Engineer: The target is the GIY-YIG domain of UvrABC system protein C from Christiangramia forsetii.

Target sequence: NSPGVYQYFDKNGKILYVGKAKNLKKRVTSYFNKNHDSHRIGVMVKKICEIKHIVVASETDALLLENNLIKKHQPRFNV

Starting antibody Fv, each chain numbered sequentially: VH: QVQLVQSGAEVKKPGASVKVSCKASGYTFAGRFMHWVRQAPGQGLEWMGYILPSLDIIKYNEKFKGKATMTSDTSASTAYMELSSLRSDDTAVYYCARQRSIISPFAYWGQGTTVTVSS VL: DIVMTQSPSTLSASVGDRVTITCKASQSIGDDLAWYQQKPGKAPKLLISDASTLESGVPSRFSGSGSGTEFTLTISSLQPDDFATYFCQQYYSDHLTFGQGTKLEIK

This is the structural model for those sequences.
């Protein structure tokens, strides 16, 4: 129910994807309740073993944190 | 090594409630889904639902909505399932189980908790 | 819901026999199918994932095949330790379902 950043990890603990959300619970739930229109997302979801998140104070903070984590980690499934 | 250790057997009367626990070790509890599976005496396996502890993401098999309540305590690395308004047909072994990855079979199982409902 | 139907419900066989258990899905599930072995009083044990991938530590006499809607579990030479009930399970849908089970009895 909080804004923040979520991270998906594979079986080896390697980060697959970083995303941001206004509502972390709703966004993360959507990855696991529905078939995906994107083949790329479908391939990613099959690899996810662990989910972590970071709650932040605002959507602006979520955007900044997301950008920093993407730059730092260069996750396979981020563009 | 991953271990799932469940609470002990319970005998209850109709109308009572029971809360089964599943203590996890050997992995990061909060970030992985925990599932519950039921097996009535002499019967097959029936998926009840899952919880993701970190975000409290819960999905129930519709059959068990209103009967089962799934919760967790991340600080204790423990998942819980409470069954309410017990009836004799709730008599079963209840398992916690964890997938290896999110879309995969159950590689890890608790030992099961027998719940017996009798008058 | 995806209904998983196993056959036979009960199978009697002798040590050394080749046995085959079938699992049918009510719709295509690709290869998102697992097989479990369960002995009395014990939790299920995962044998095969992705229709045909043998789980680590499972004897090579176990094998799985199939895709789409029809799947088989084969034990090439039945051993006394293989007396158990076997279940298939699909994980194609986010609503997971199991077959009703096949009880393997050793003569």
């Amino acid at each position: 129910n909080s804004p923040g950043v979520y991270q998906y990890f594979d079986k080896n603990g390697k980060i697959l994807y970083v995303g941001k959300a206004k509502n972390l619970k709703k966004r993360v739930t959507s990855y696991f309740n529905k078939n995906h229109d994107s083949h790329r997302i479908g391939v990613m979801v099959k690899k996810i073993c662990e989910i972590k998140h970071i709650v932040v104070a605002s959507e602006t903070d979520a955007l900044l944190l997301e950008n920093n984590l993407i730059k730092k980690h260069q996750p396979r499934f981020n563009v | 090594q991953v271990q799932l250790v469940q609470s002990g057997a319970e005998v209850k009367k109709p109308g009572a409630s029971v809360k089964v626990s599943c203590k996890a070790s050997g992995y990061t509890f909060a970030g992985r889904f925990m599932h519950w599976v039921r097996q009535a005496p002499g019967q097959g396996l029936e998926w009840m639902g899952y919880i993701l502890p970190s975000l409290d993401i819960i999905k129930y098999n519709e059959k068990f909505k209103g009967k089962a309540t799934m919760t967790s305590d991340t600080s204790a690395s423990t998942a819980y399932m409470e069954l309410s308004s017990l009836r004799s047909d709730d008599t079963a072994v209840y398992y916690c189980a964890r997938q290896r990855s999110i879309i995969s079979p159950f590689a890890y199982w608790g030992q099961g908790t027998t719940v017996t409902v009798s008058s | 819901d995806i209904v998983m139907t196993q056959s036979p419900s009960t199978l009697s066989a002798s040590v050394g026999d080749r046995v085959t258990i079938t699992c049918k899905a009510s719709q295509s599930i690709g290869d998102d199918l697992a097989w479990y072995q369960q002995k009395p009083g014990k939790a299920p044990k995962l044998l095969i994932s992705d229709a045909s991938t043998l789980e680590s530590g499972v004897p090579s006499r176990f094998s799985g095949s199939g895709s789409g809607t029809e799947f088989t579990l084969t034990i090439s030479s039945l051993q006394p330790d293989d007396f158990a009930t076997y279940f298939c399970q699909q994980y194609y849908s986010d609503h997971l379902t199991f077959g009703q089970g096949t009880k393997l009895e050793i003569k």

Analyst: All structures and outcomes here are computed predictions, not measurements.

Engineer: The first variant is heavy G31S, Q99M and S101T. Gly31 shares a backbone hydrogen bond with target Ile51, Gln99 has no steady contact, and Ser101 touches target Cys49. Is binding better, worse or the same?

Analyst: About the same in prediction, so the start remains the working design. Ser31 adds a hydrogen bond to target Glu50, and Thr101 one to target Lys46's backbone, without evident benefit.

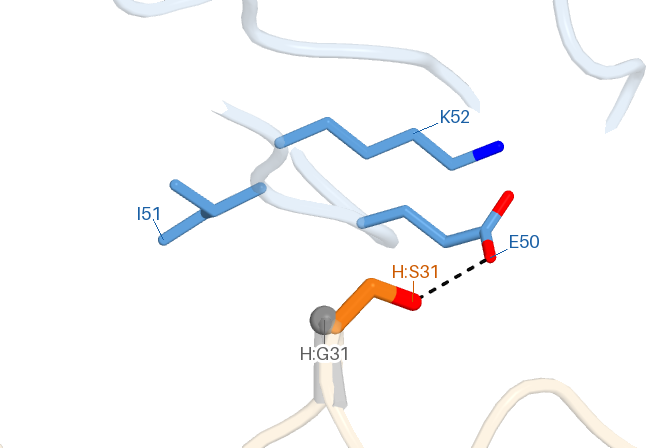
Heavy G31S beside target Glu50, Ile51 and Lys52, with the old residue gray, the new orange and the target blue. Only one of the repeated predictions is pictured each time, with dashes for its possible hydrogen bonds; the description keeps to bonds found in a majority of the models.

Engineer: Heavy Arg32 contacts target Cys49 and Glu50, heavy Ile103 meets target Val45 and Lys46, and light Asp94 grazes target Phe32 and Asn33. Before I order heavy R32M and I103W with light D94E, do they hurt binding?

Analyst: No, they are predicted to be essentially neutral, and aren't kept. Met32 loses a hydrogen bond to target Cys49, Trp103 spreads over target Lys34 through His36, and Glu94 meets target Asn33. Gains and losses may cancel.

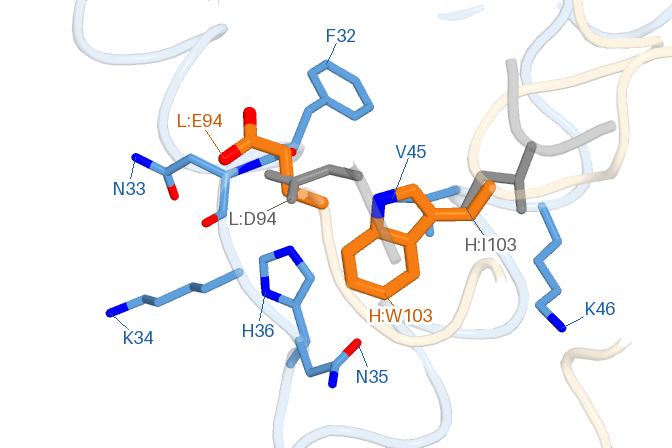
Heavy I103W and light D94E near target Phe32 through His36, Val45 and Lys46.

Engineer: Heavy Ile57 rests against target Val28 and Thr29. Characterise the outcome of I57V.

Analyst: Greatly impaired predicted binding, so isoleucine stays. Valine touches target Lys25 and Thr29 but loses Val28, suggesting that isoleucine's extra carbon completes the hydrophobic fit against this helix.

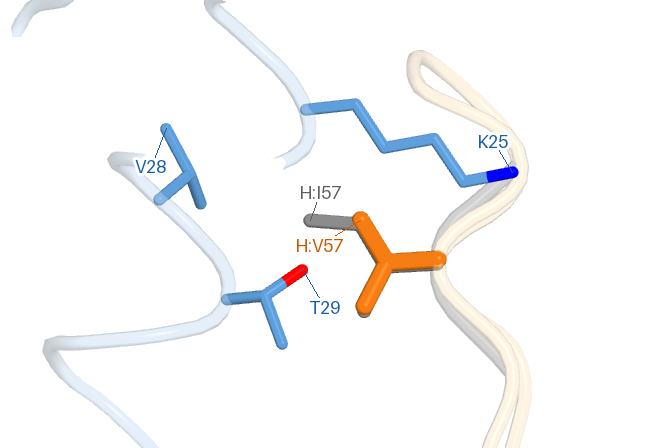
Heavy I57V with target Lys25, Val28 and Thr29.

Engineer: Heavy Ile102 contacts target Phe32 and Ile48. True or false: heavy I102F, with heavy R32L and light D94Q, binds less tightly than the working design.

Analyst: True, as modelled, so they are dropped. Phe102 adds target Ile51 and Gln94 meets target Phe32, but Leu32 loses target Glu50 and the Cys49 hydrogen bond. Heavy Asp56's bond to target Lys25 also goes. Lost polar contacts or the ring's bulk could be responsible.

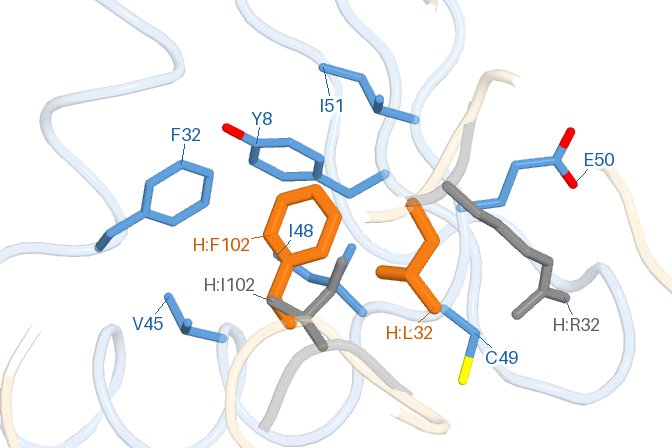
Heavy I102F and R32L around target Phe32 and Ile48 through Ile51.

Engineer: Heavy Ser101 still touches target Cys49, and heavy Ile103 target Val45 and Lys46; light Ser93 has no stable partner. Is binding better after heavy S101T and I103Q with light S93N, or not?

Analyst: Better, yes, by prediction, and this becomes the working design. Thr101 hydrogen-bonds to target Lys46's backbone and lies along Lys46 through Ile48, while Gln103 touches that same lysine. Polar side chains may suit this helix end, though S101T also appeared in a neutral variant, and no substitution earns sole credit.

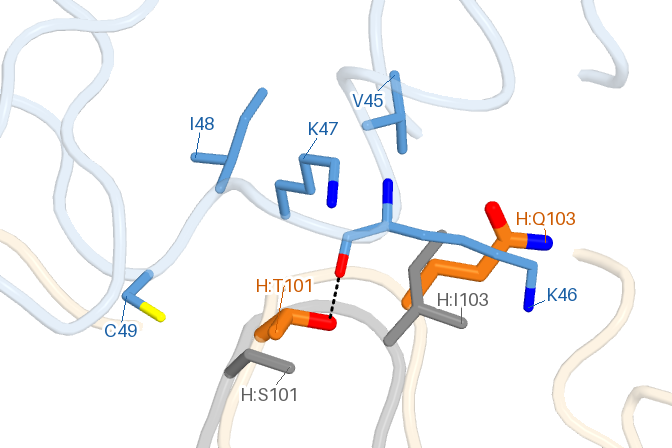
Heavy S101T and I103Q along target Val45 through Cys49.

Engineer: Heavy Gly31 and Asp56 bond through their backbones to target Ile51 and Lys25, respectively. Is heavy G31N, D56N and Q99M better, worse or the same?

Analyst: Slightly better in prediction, so all three carry forward. Both bonds persist and Asn31 leans against target Glu50 and Ile51, while Met99 makes no steady contact. The added packing may help, but its effect isn't isolated.

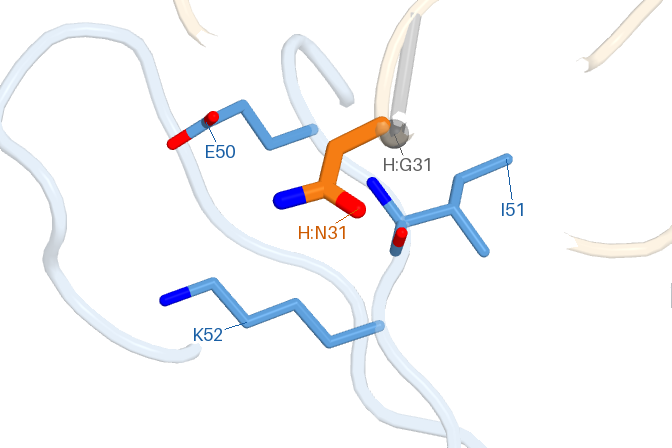
Heavy G31N beside target Glu50, Ile51 and Lys52.

Engineer: Heavy Phe33 sits against target Phe32. Before F33P goes on the order sheet, does it hurt binding?

Analyst: No, it is predicted to help slightly, and is kept. Proline retains that contact, and heavy Ile57 picks up target Thr29. Proline's constrained backbone may steady the loop.

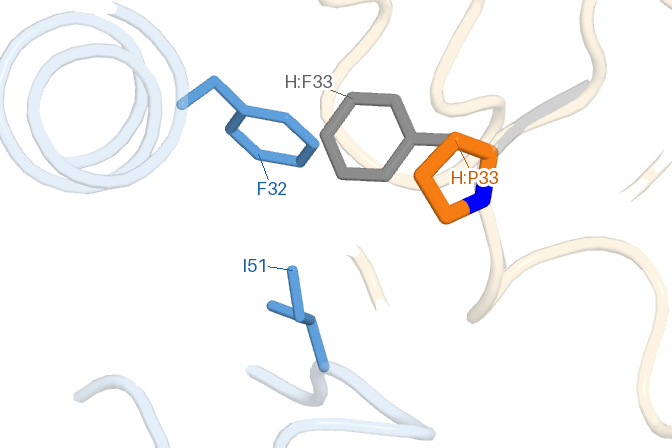
Heavy F33P with target Phe32 and Ile51.

Engineer: Heavy Asn56 hydrogen-bonds to target Lys25. Characterise the outcome of N56A.

Analyst: Essentially unchanged computed binding, so Asn56 stays. Alanine makes the same bond through its backbone, probably why the side chain matters little.

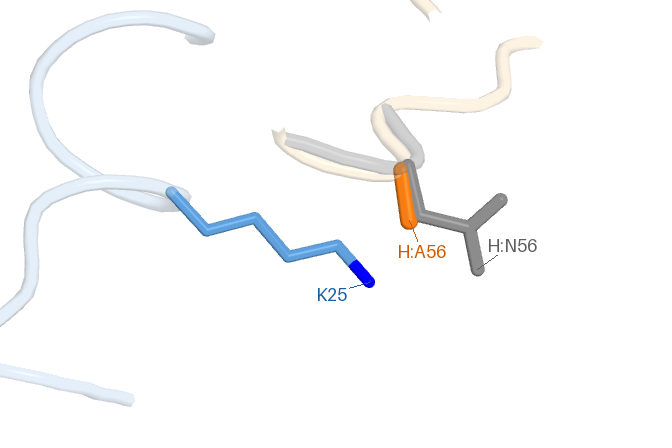
Heavy N56A beside target Lys25.

Engineer: Heavy Ser54 grazes target Ile51 and His53, while heavy Thr101 and Gln103 cover target Val45 through Ile48. True or false: heavy S54T, T101G and Q103G together weaken binding.

Analyst: True, predicted binding is far weaker, and the variant is discarded. Thr54 bonds to target His53 and Gly103 to target Lys34, but most of the hold on the helix end disappears. The glycines probably cost packing and loosen the loop.

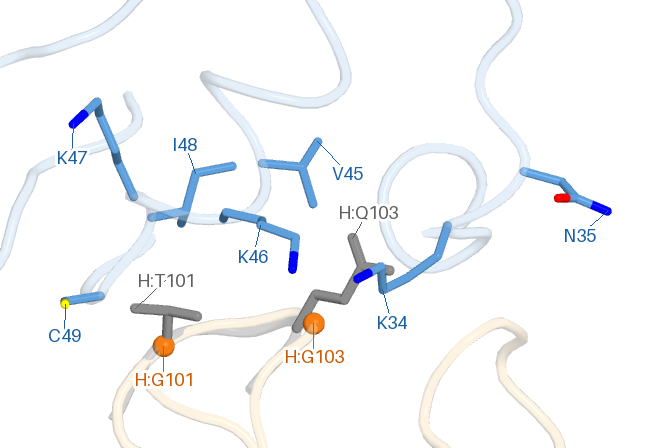
Heavy T101G and Q103G near target Lys34 and Val45 through Cys49.

Engineer: Heavy Asn31 contacts target Glu50 and Ile51. Is binding better after N31M, or not?

Analyst: Not better; the prediction is about level, so Asn31 remains. Methionine also reaches target Lys52, and heavy Arg32 forms a salt bridge with target Glu50. The contacts don't explain the lack of gain.

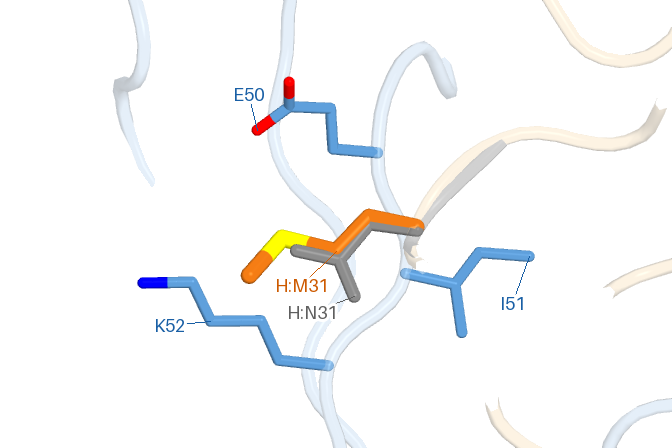
Heavy N31M beside target Glu50, Ile51 and Lys52.

Engineer: Light Tyr92 has no lasting contact. Is light Y92D, with heavy N31S and N56D beside target Glu50 and Lys25, better, worse or the same?

Analyst: The same, roughly, as predicted; none is adopted. Ser31 hydrogen-bonds to target Glu50, Asp56 keeps its backbone bond, and Asp92 pairs with target Lys34. The new polar interactions may barely repay the cost of shedding water.

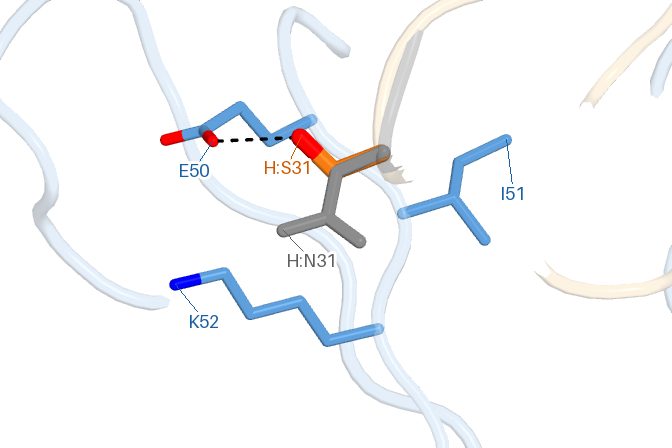
Heavy N31S with target Glu50, Ile51 and Lys52.

Engineer: Heavy Ile102 nestles among target Phe32, Val45 and Ile48. Before I order I102M, does it hurt binding?

Analyst: No, it is expected to be essentially neutral, and Ile102 stays. Methionine keeps those contacts and the backbone bond to target Ile48, adding target Tyr31 and Ile51. Either aliphatic side chain apparently fills this patch adequately.

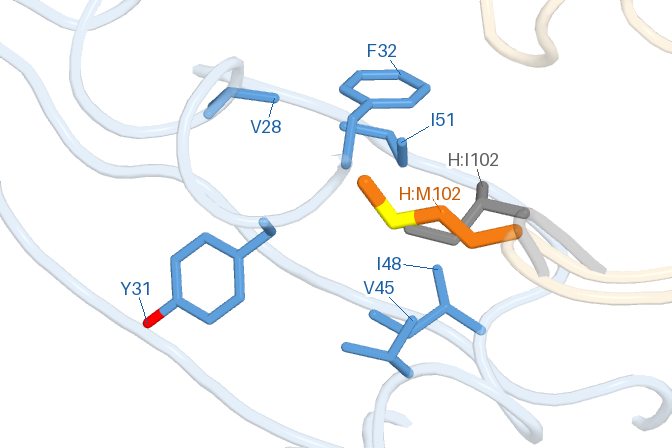
Heavy I102M among target Tyr31, Phe32, Val45, Ile48 and Ile51.

Engineer: Heavy Asn31 and Asn56 bond to target Ile51 and Lys25; light Asn93 has no steady partner. Characterise heavy N31S and N56G with light N93S.

Analyst: Practically unchanged predicted binding, so the working design stands. Both backbone bonds survive, and Ser31 again bonds to target Glu50. Ser93 remains unengaged, suggesting that light S93N contributed little earlier.

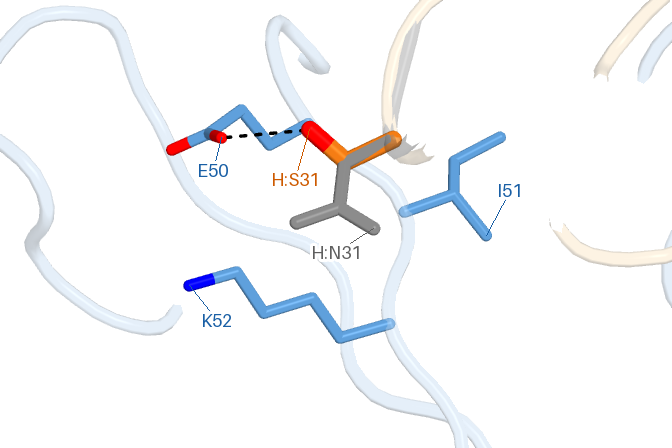
Heavy N31S near target Glu50, Ile51 and Lys52.

Engineer: Heavy Thr101 and light Asp32 hold target Lys46 by a hydrogen bond and a salt bridge, and heavy Ile102 occupies the hydrophobic patch. True or false: heavy T101L and I102Y with light D32Q bind less tightly.

Analyst: True, far less tightly by prediction, so they are rejected. The model cannot place this variant reliably, leaving its contacts unknown. Losing threonine's hydroxyl, losing aspartate's charge or accommodating tyrosine could each contribute.

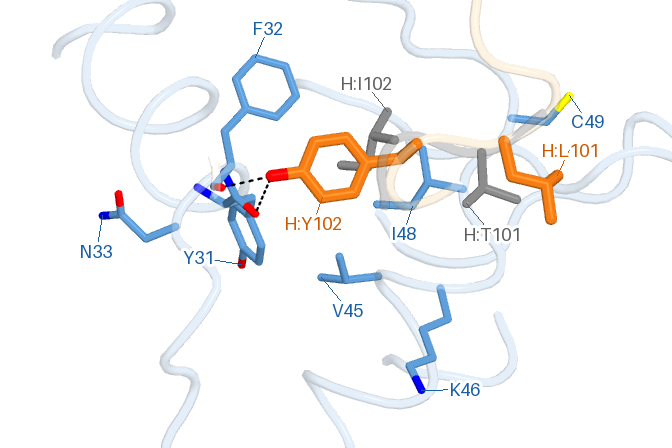
Heavy I102Y and T101L with target Phe32, Val45, Lys46 and Ile48.

Engineer: Which design is best overall?

Analyst: The one carrying heavy G31N, F33P, D56N, Q99M, S101T and I103Q with light S93N. It is predicted to bind far better than the start, with a confidently modelled interface.

Final sequence: VH: QVQLVQSGAEVKKPGASVKVSCKASGYTFANRPMHWVRQAPGQGLEWMGYILPSLNIIKYNEKFKGKATMTSDTSASTAYMELSSLRSDDTAVYYCARMRTIQSPFAYWGQGTTVTVSS VL: DIVMTQSPSTLSASVGDRVTITCKASQSIGDDLAWYQQKPGKAPKLLISDASTLESGVPSRFSGSGSGTEFTLTISSLQPDDFATYFCQQYYNDHLTFGQGTKLEIK

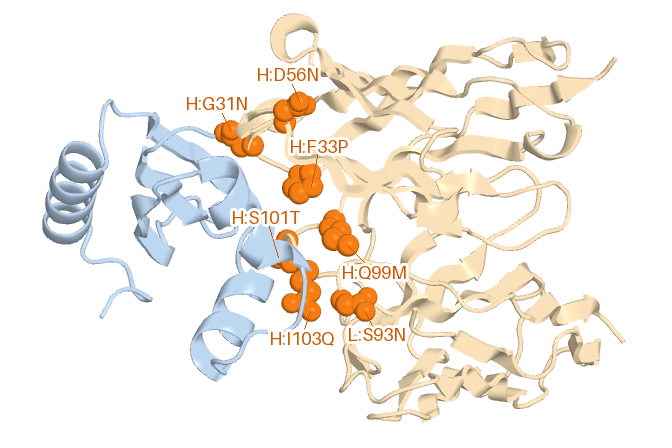
The final complex, with the target pale blue, the binder pale orange and substituted side chains as orange spheres.

Engineer: What does this target want from a binder?

Analyst: The predictions favor aliphatic packing: isoleucine at heavy 57 against target Val28, and isoleucine or methionine at heavy 102 among target Phe32, Val45 and Ile48. Proline at heavy 33 slightly outperforms phenylalanine. Around target Lys46, they favor a polar set of heavy Thr101, heavy Gln103 and light Asp32. Heavy 31 and 56 bond through their backbones and tolerate varied side chains.

They argue against shortening heavy Ile57. Less certainly, because these substitutions came in groups, they disfavor aromatics at heavy 102, glycines at heavy 101 and 103, and removing the polar partners of target Lys46.